# Side-chain replacements in a minibinder against a DUF4832 protein

The target was a bacterial protein containing a DUF4832 domain, and the sequence used may represent just one domain of it.

Target sequence: MKYIFAEALKWRVSSINGKSSPIPEEWRPLVDEWIKKMGYRYVLRTFSYPRVAAPRGELSFTSWWVNKGSSPIYREYPVAFRFRNSETTSRAVLANADIREWRPGDFLYDDTIHVPHIPEGEYLLEIALVTHPLWEEGVDPRPAIKLAIEGRTDEGWYPLGTIQLRNAY

Its site comprised strand residues Val43 to Pro50, Ser60 to Trp64, Leu108, Asp110 and Pro159 to Gly161, together with loop residues Arg41, Arg51, Lys68 and Ala148 to Glu150. The binder was a 63-residue miniprotein that initially could not be placed on the target with confidence.

Starting sequence: QRKRPKYDVRFLNKNGDTVDFPIEHLFEKDSEEEIEEITLEHAKKLAKKNGFILIEFELEEEN

Predicted structure:
């Protein structure tokens, strides 16, 4: 059964029932799962960032991603970061990638984000692919896509490592 | 065994200045044999993209 659905995804989802045969309802959860897995699958392979930055400053990073799926994602899910420690969790900070351009294969993604105005200290830097701010007015972006790295929080964020936030003075 | 090996990576930029880009390997399903090769490949791609010369690539020791 899984092999048949995988082959259908290679031929595009719209042709999965080219013979006009309906999908049985009891298979719906499996079909939905395999369509998601076979469409796109983003893996963050390696990542590099400065271990010290300033609040309200800039943080430049480099990353290597792999789309192990058969197609790019259809909707725009921004790459986002947050800074978290025992006292503070920042709002999501959006980077500038349009992951609809991330076709199957390997790619480098380098960018710069603005570090939020939060207290100095040690933070865990976290990454996610999040909902677009324009989809739900008044709702903060939240993680939407699984990545293949360990440490996923209940909210769907993935840890990258620690960073020290220090003011320039 | 270390889950996220980190490499000290150093380049010379076009001005002859050194630039540090420590790179951490994150993908849990890469084999231990592949981790160094993959992380080195990222460093080489970064060098090529920016016109840098790679001059250091060493696994960072934990203190």
């Amino acid at each position: 059964m899984k092999y048949i659905f995988a082959e259908a995804l290679k031929w595009r989802v719209s042709s999965i029932n080219g013979k006009s045969s309906p999908i049985p309802e009891e298979w719906r959860p499996l079909v939905d799962e395999w369509i998601k897995k076979m469409g796109y699958r983003y893996v963050l392979r390696t990542f590099s960032y400065p271990r010290v930055a300033a609040p309200r400053g800039e943080l430049s990073f480099t990353s290597w991603w792999v789309n192990k799926g058969s197609s790019p994602i259809y909707r725009e899910y921004p790459v986002a970061f947050r800074f978290r420690n025992s006292e503070t969790t920042s709002r999501a900070v959006l980077a500038n990638a349009d992951i609809r351009e991330w076709r199957p294969g390997d790619f480098l993604y380098d960018d710069t984000i603005h570090v939020p105005h939060i207290p100095e200290g040690e933070y865990l830097l976290e990454i996610a692919l999040v909902t677009h701010p324009l989809w739900e007015e008044g709702v903060d972006p939240r993680p939407a896509i699984k990545l293949a790295i360990e440490g996923r929080t209940d909210e769907g964020w993935y840890p990258l490592g620690t960073i020290q936030l220090r003011n320039a003075y | 065994q270390r889950k996220r090996p980190k490499y000290d990576v150093r380049f010379l930029n076009k001005n002859g200045d050194t630039v540090d880009f420590p790179i951490e390997h994150l993908f849990e399903k890469d084999s231990e044999e592949e981790i160094e090769e993959i992380t080195l490949e990222h460093a080489k791609k970064l060098a090529k993209k920016n016109g840098f010369i790679l001059i250091e690539f060493e696994l960072e020791e934990e203190n």

All structures and binding effects described here were computed, and none was measured. A script chose the replacements, and each mutant was built on and compared with the best design so far, called the working design. Residues below belong to the binder unless assigned to the target.

## Asp30→Tyr + His42→Asn

Neither Asp30, in a loop, nor His42, in the helix, had contacts that could be assigned. The mutant was predicted to be a worse binder. Its position also remained uncertain, leaving no structural explanation, and the starting design was retained.

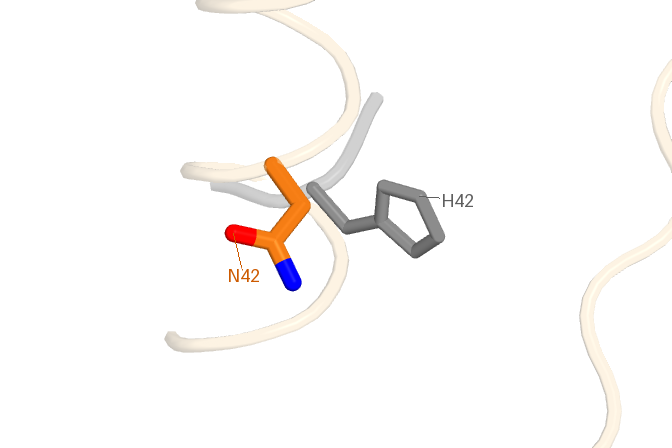
His42→Asn with the old binder overlaid on the new pose, the old side chain gray and the new orange; no target residue (blue in other close-ups) is near enough to be drawn. Each close-up shows one of several predicted models, with close polar atoms joined by dashes; the discussion ignores those that don't recur across predictions.

## Asn50→Arg

Asn50 lay in the helix, likewise without defined partners. With arginine there, predicted binding rose, and the mutant became the working design. The binder now adopted a credible pose, with Arg50 just grazing target Phe61 and Asp110. A long cation near the aspartate may have helped, although such faint contact explained little.

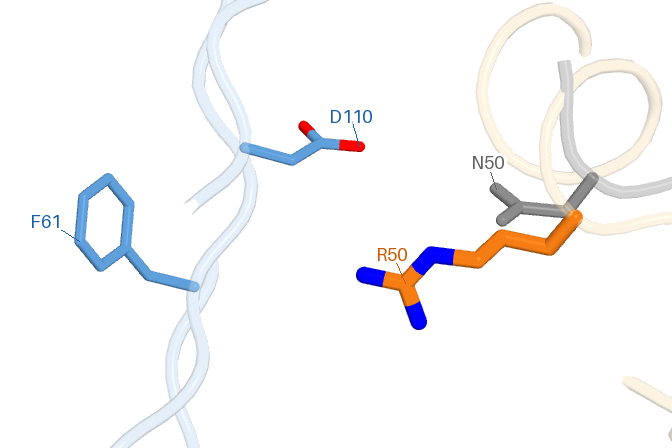
Asn50→Arg, with target Phe61 and Asp110.

## Gln1→Ser

The N-terminal Gln1 made no persistent contact with the target. After its replacement, computed affinity was about level with the working design, which was kept. Ser1 found no partner either, as suited a position outside the interface.

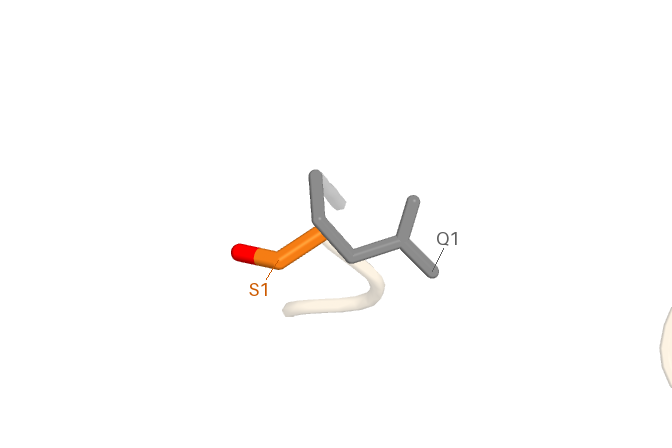
Gln1→Ser, with no target residue close enough to be drawn.

## Phe27→Leu

The loop residue Phe27 rested against target Val43, Arg45, Lys68 and Ala148. Leucine was predicted to harm binding and was not adopted. The pose became uncertain, suggesting that a smaller aliphatic group could not stand in for a flat ring against these side chains.

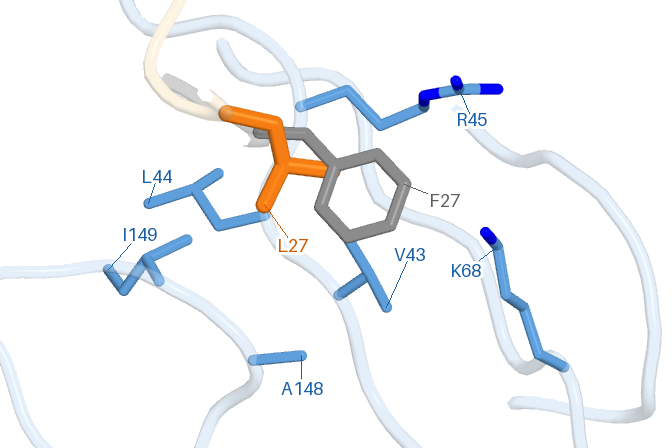
Phe27→Leu, with target Val43, Leu44, Arg45, Lys68, Ala148 and Ile149.

## Glu24→Lys

Glu24, in the second strand, formed a main-chain hydrogen bond with target Phe47 and a salt bridge with target Arg51. The model suggested that reversing its charge left affinity roughly where it was, so Glu24 stayed. Lys24 preserved the main-chain bond and added one to the backbone of target Leu160. Asp8 and Glu60 now paired with target Arg51, and Lys45 with target Asp106, perhaps offsetting the lost bridge.

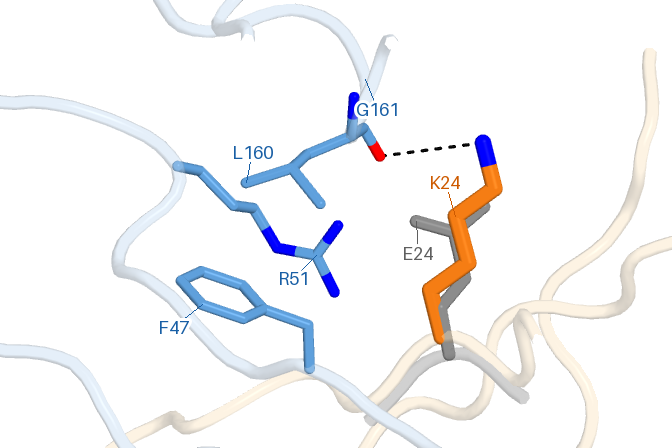
Glu24→Lys, with target Phe47, Arg51, Leu160 and Gly161.

## Lys49→Arg

From the helix, Lys49 formed a salt bridge with target Asp110. The arginine mutant was expected to bind better and was carried forward. The bridge persisted, possibly strengthened because a guanidinium group can engage both carboxylate oxygens. Elsewhere, Asp8 paired with target Arg51 and Leu26 gained contact with target Arg45 and Thr46, while Phe27 left target Ala148.

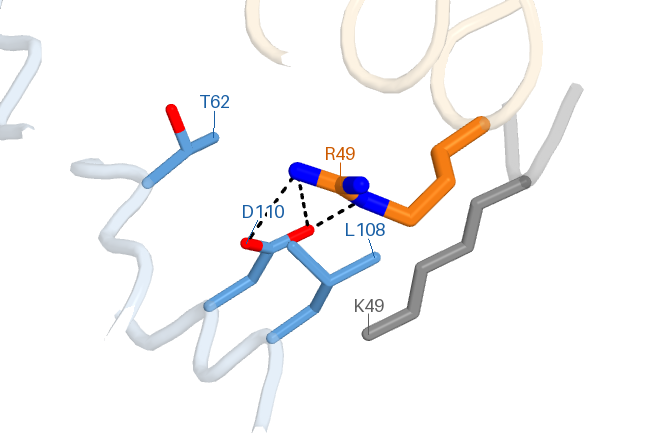
Lys49→Arg, with target Thr62, Leu108 and Asp110.

## Phe21→Asp + Glu41→Ile

Phe21, in the second strand, lay against target Tyr49 and Pro50 and bonded through its backbone to target Ser48; the helical Glu41 touched target Trp64. Together the replacements gave a worse predicted binder and were discarded. Ile41 still met the tryptophan, but Asp21 kept only the hydrogen bond, and Leu26 lost its packing against target Arg45 to Phe47. Exchanging an aromatic ring for a charge was a plausible cause, though neither replacement was tested alone.

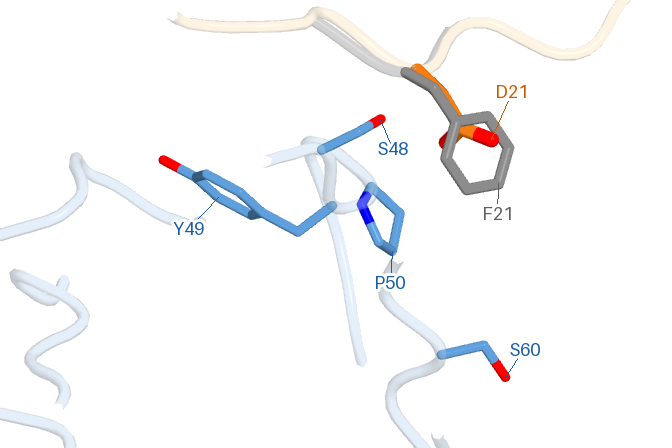
Phe21→Asp, with target Ser48, Tyr49, Pro50 and Ser60.

## Phe27→Arg

Phe27 now contacted target Val43, Arg45 and Lys68. Given arginine, modelled binding dropped sharply, and the phenylalanine was retained. No reliable pose emerged. Repulsion from the two basic target residues may have compounded the loss of the ring, which would explain a larger penalty than with leucine.

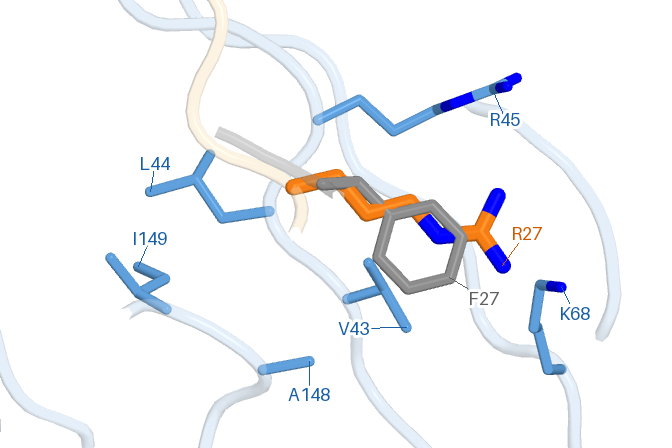
Phe27→Arg, with target Val43, Leu44, Arg45, Lys68, Ala148 and Ile149.

## Arg4→Glu

Arg4, in the N-terminal loop, hydrogen-bonded to the backbones of target Glu150 and Pro159. After this replacement, the binder showed a large loss in predicted affinity, and the working design stood. The mutant could not be placed reliably. Glutamate cannot donate hydrogen bonds to carbonyl oxygens and would probably be repelled by target Glu150.

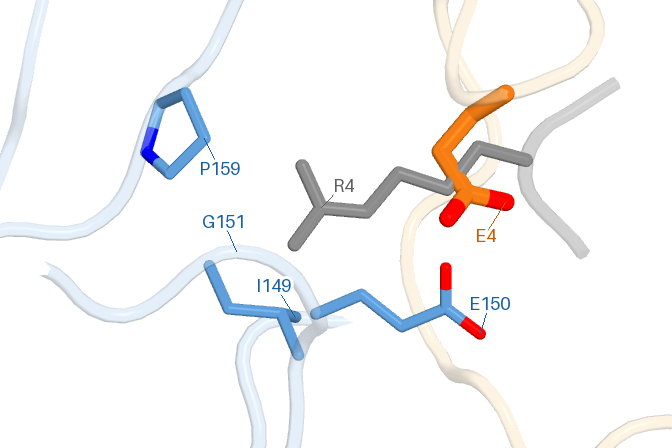
Arg4→Glu, with target Ile149, Glu150, Gly151 and Pro159.

## His42→Phe

His42 hydrogen-bonded to target Thr46 and Thr62 and also packed against these and target Phe47 and Ser63. For predicted binding, phenylalanine was beneficial, and it entered the working design. The new ring gave up the hydrogen bonds but spanned target Thr46, Ser48, Thr62, Ser63, Trp64 and Leu108. Nonpolar coverage, reaching the tryptophan and leucine, apparently outweighed the polar contacts. Leu26 also gained contact with target Ile149, and Glu24 with target Leu160.

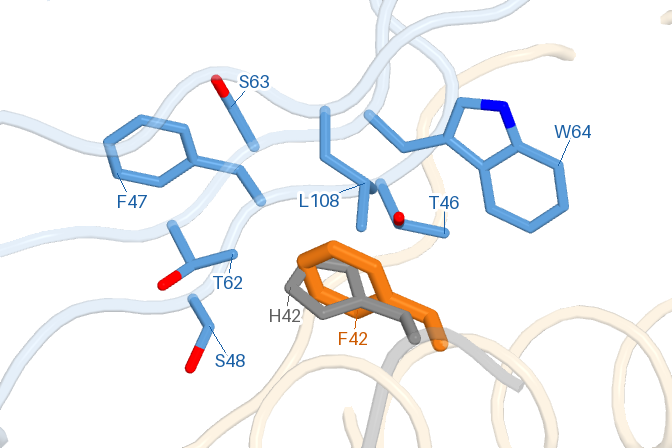
His42→Phe, with target Thr46, Phe47, Ser48, Thr62, Ser63, Trp64 and Leu108.

## Lys45→Glu

The helical Lys45 leaned on target Leu108. The model left affinity essentially unchanged with glutamate, and the lysine stayed. Glu45 made the same contact, which presumably relied on the methylene groups common to both residues more than on charge.

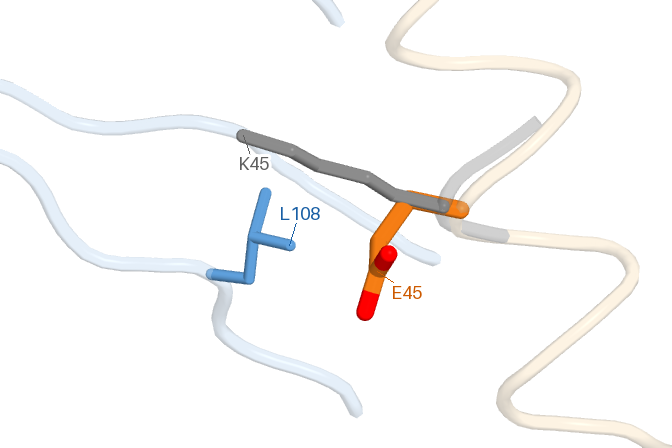
Lys45→Glu, with target Leu108.

## Leu26→His

The loop residue Leu26 nestled against target Leu44 to Phe47 and Ile149, with a main-chain hydrogen bond to target Arg45. Histidine was judged likely to bind far worse and was rejected. The pose was no longer dependable, suggesting that a rigid, polar ring fitted this largely hydrophobic patch poorly.

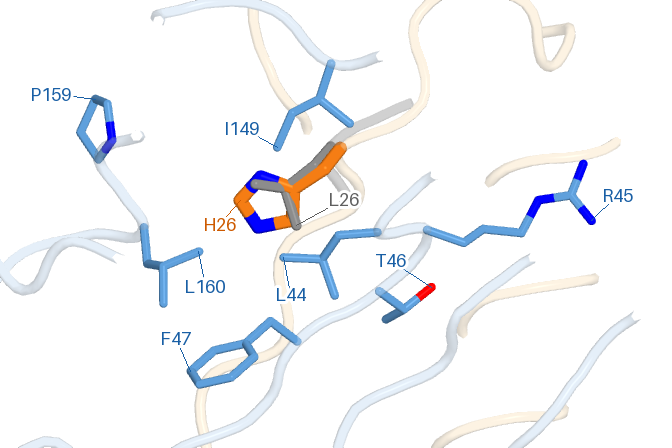
Leu26→His, with target Leu44 to Phe47, Ile149, Pro159 and Leu160.

## Glu24→Ser + Glu28→Phe

Glu24 bonded to the backbones of target Phe47 and Gly161 and touched target Leu160, while Glu28, in a loop, sat against the like-charged target Glu150. The pair brought no appreciable change in predicted binding and was not kept. Ser24 bonded to the backbones of target Phe47 and Leu160, and Phe28 covered target Ile149 and Glu150. Leu26, however, lost contact with target Thr46, Phe47 and Ile149, which may have cancelled any benefit from removing the repulsion.

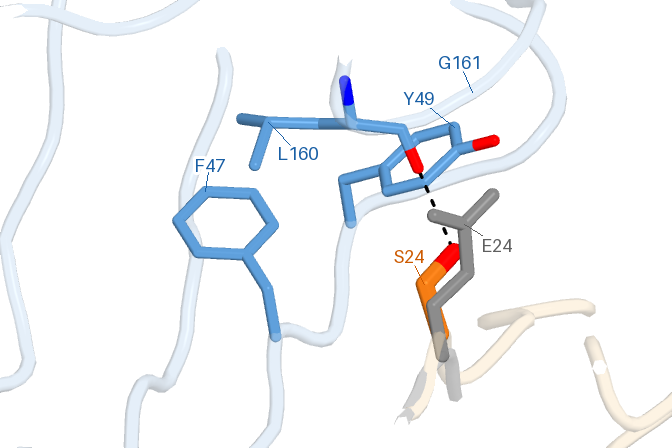
Glu24→Ser, with target Phe47, Tyr49, Leu160 and Gly161.

## Pro22→Val + Ile35→Val

Pro22, in the second strand, packed against target Tyr49 and Arg51 and bonded through its backbone to target Ser48 and Tyr49; the helical Ile35 had no lasting target contact. Computed binding rose greatly, and both valines joined the working design. Val22 retained the packing and the bond to target Tyr49, though not that to target Ser48, while Val35 stayed clear of the target. Ile23 gained contact with target Ser48, and Phe27 with target Arg45. Valine suits β-strands and supplies the amide hydrogen that proline lacks, so it may have steadied the strand, but the two replacements were never separated.

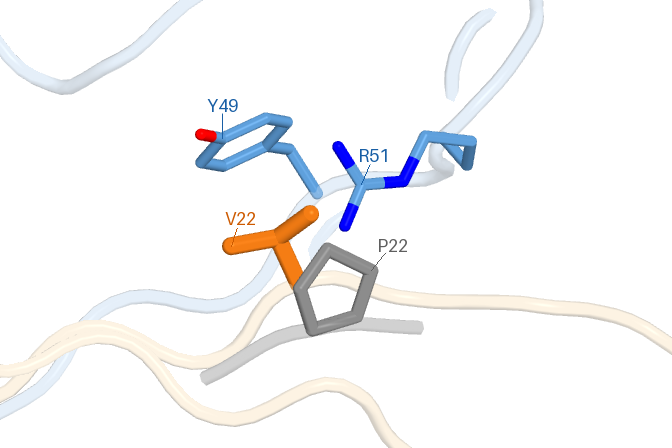
Pro22→Val, with target Tyr49 and Arg51.

## Leu26→His

In the valine-containing design, Leu26 touched target Leu44, Thr46, Phe47 and Ile149. With histidine, the binder showed a steep loss in modelled affinity, so leucine remained. A pose survived this time: His26 held the main-chain bond to target Arg45 but packed only against target Leu44 and Leu160. The leucine side chain thus appeared important even with that bond intact.

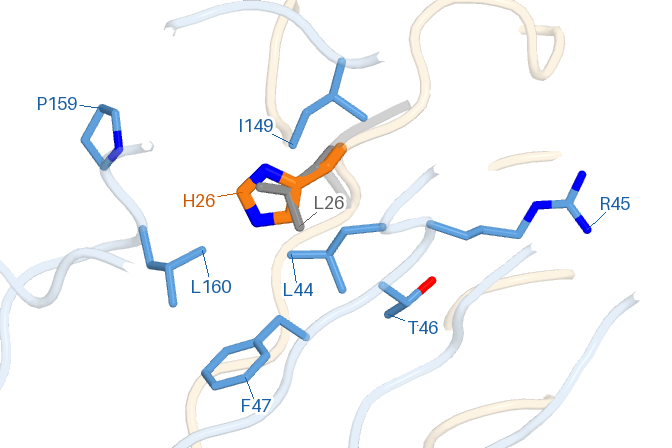
Leu26→His, with target Leu44 to Phe47, Ile149, Pro159 and Leu160.

## Glu24→Ile + Leu26→His

Glu24 paired with the backbone of target Phe47 and touched target Leu160, while Leu26 occupied its hydrophobic patch. This combination was predicted to be very harmful and was set aside. Ile24 kept both contacts and added target Tyr49, but His26 packed only against target Leu44 and Ile149. The histidine, already costly alone, probably accounted for the loss.

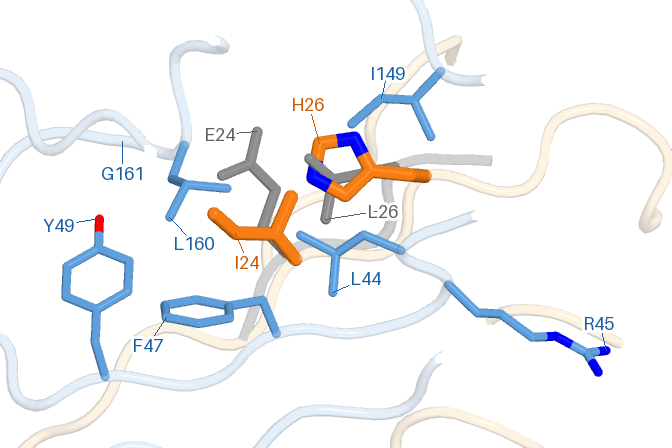
Glu24→Ile + Leu26→His, with target Leu44, Arg45, Phe47, Tyr49, Ile149, Leu160 and Gly161.

## Leu26→His + Lys45→Glu

Leu26 had the same partners as before, and Lys45 touched target Leu108. The model put this mutant's affinity far below that of the working design, which was retained. Glu45 preserved its contact, whereas His26 packed only against target Leu44 and Leu160. Leu46 lost contact with target Thr62, and Arg50 its bond to target Phe61. Since Lys45→Glu alone had been neutral earlier, histidine was again the likely cause.

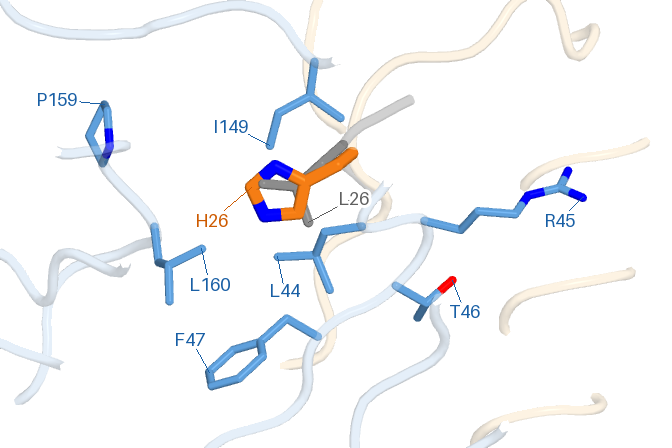
Leu26→His, with target Leu44 to Phe47, Ile149, Pro159 and Leu160.

## The final design and the target's preferences

The best design carried Pro22→Val + Ile35→Val + His42→Phe + Lys49→Arg + Asn50→Arg. It had a confidently modelled interface and was predicted to bind far better than the starting design.

Final sequence: QRKRPKYDVRFLNKNGDTVDFVIEHLFEKDSEEEVEEITLEFAKKLAKRRGFILIEFELEEEN

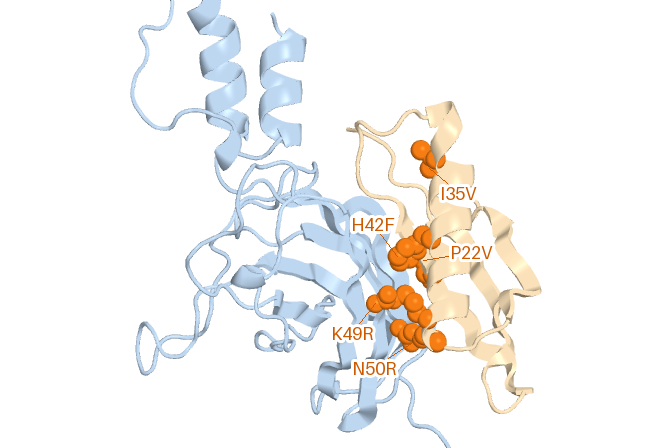
The final complex, with the target pale blue, the binder pale orange and side chains differing from the start as orange spheres.

The predictions favored a binder whose residues 20, 22, 24 and 26 paired through the backbone with target Arg51, Tyr49, Phe47 and Arg45. Along this edge they favored leucine at 26 for the hydrophobic patch and phenylalanine at 27 against target Val43, Arg45 and Lys68. Phenylalanine at 21 and valine at 22 were also preferred, although both were tested only in double mutants.

On the helix, the modelled preference was for a nonpolar aromatic ring at 42, reaching target Trp64 and Leu108, and for arginines at 49 and 50. The first arginine paired with target Asp110, and the second ultimately hydrogen-bonded to target Phe61 and Thr62. Arg4 provided a further anchor on the backbone of target Pro159.

Positions 1, 24 and 45 tolerated the single replacements tried. The predictions argued against histidine at 26, leucine or arginine at 27, glutamate at 4 and, less certainly, aspartate at 21.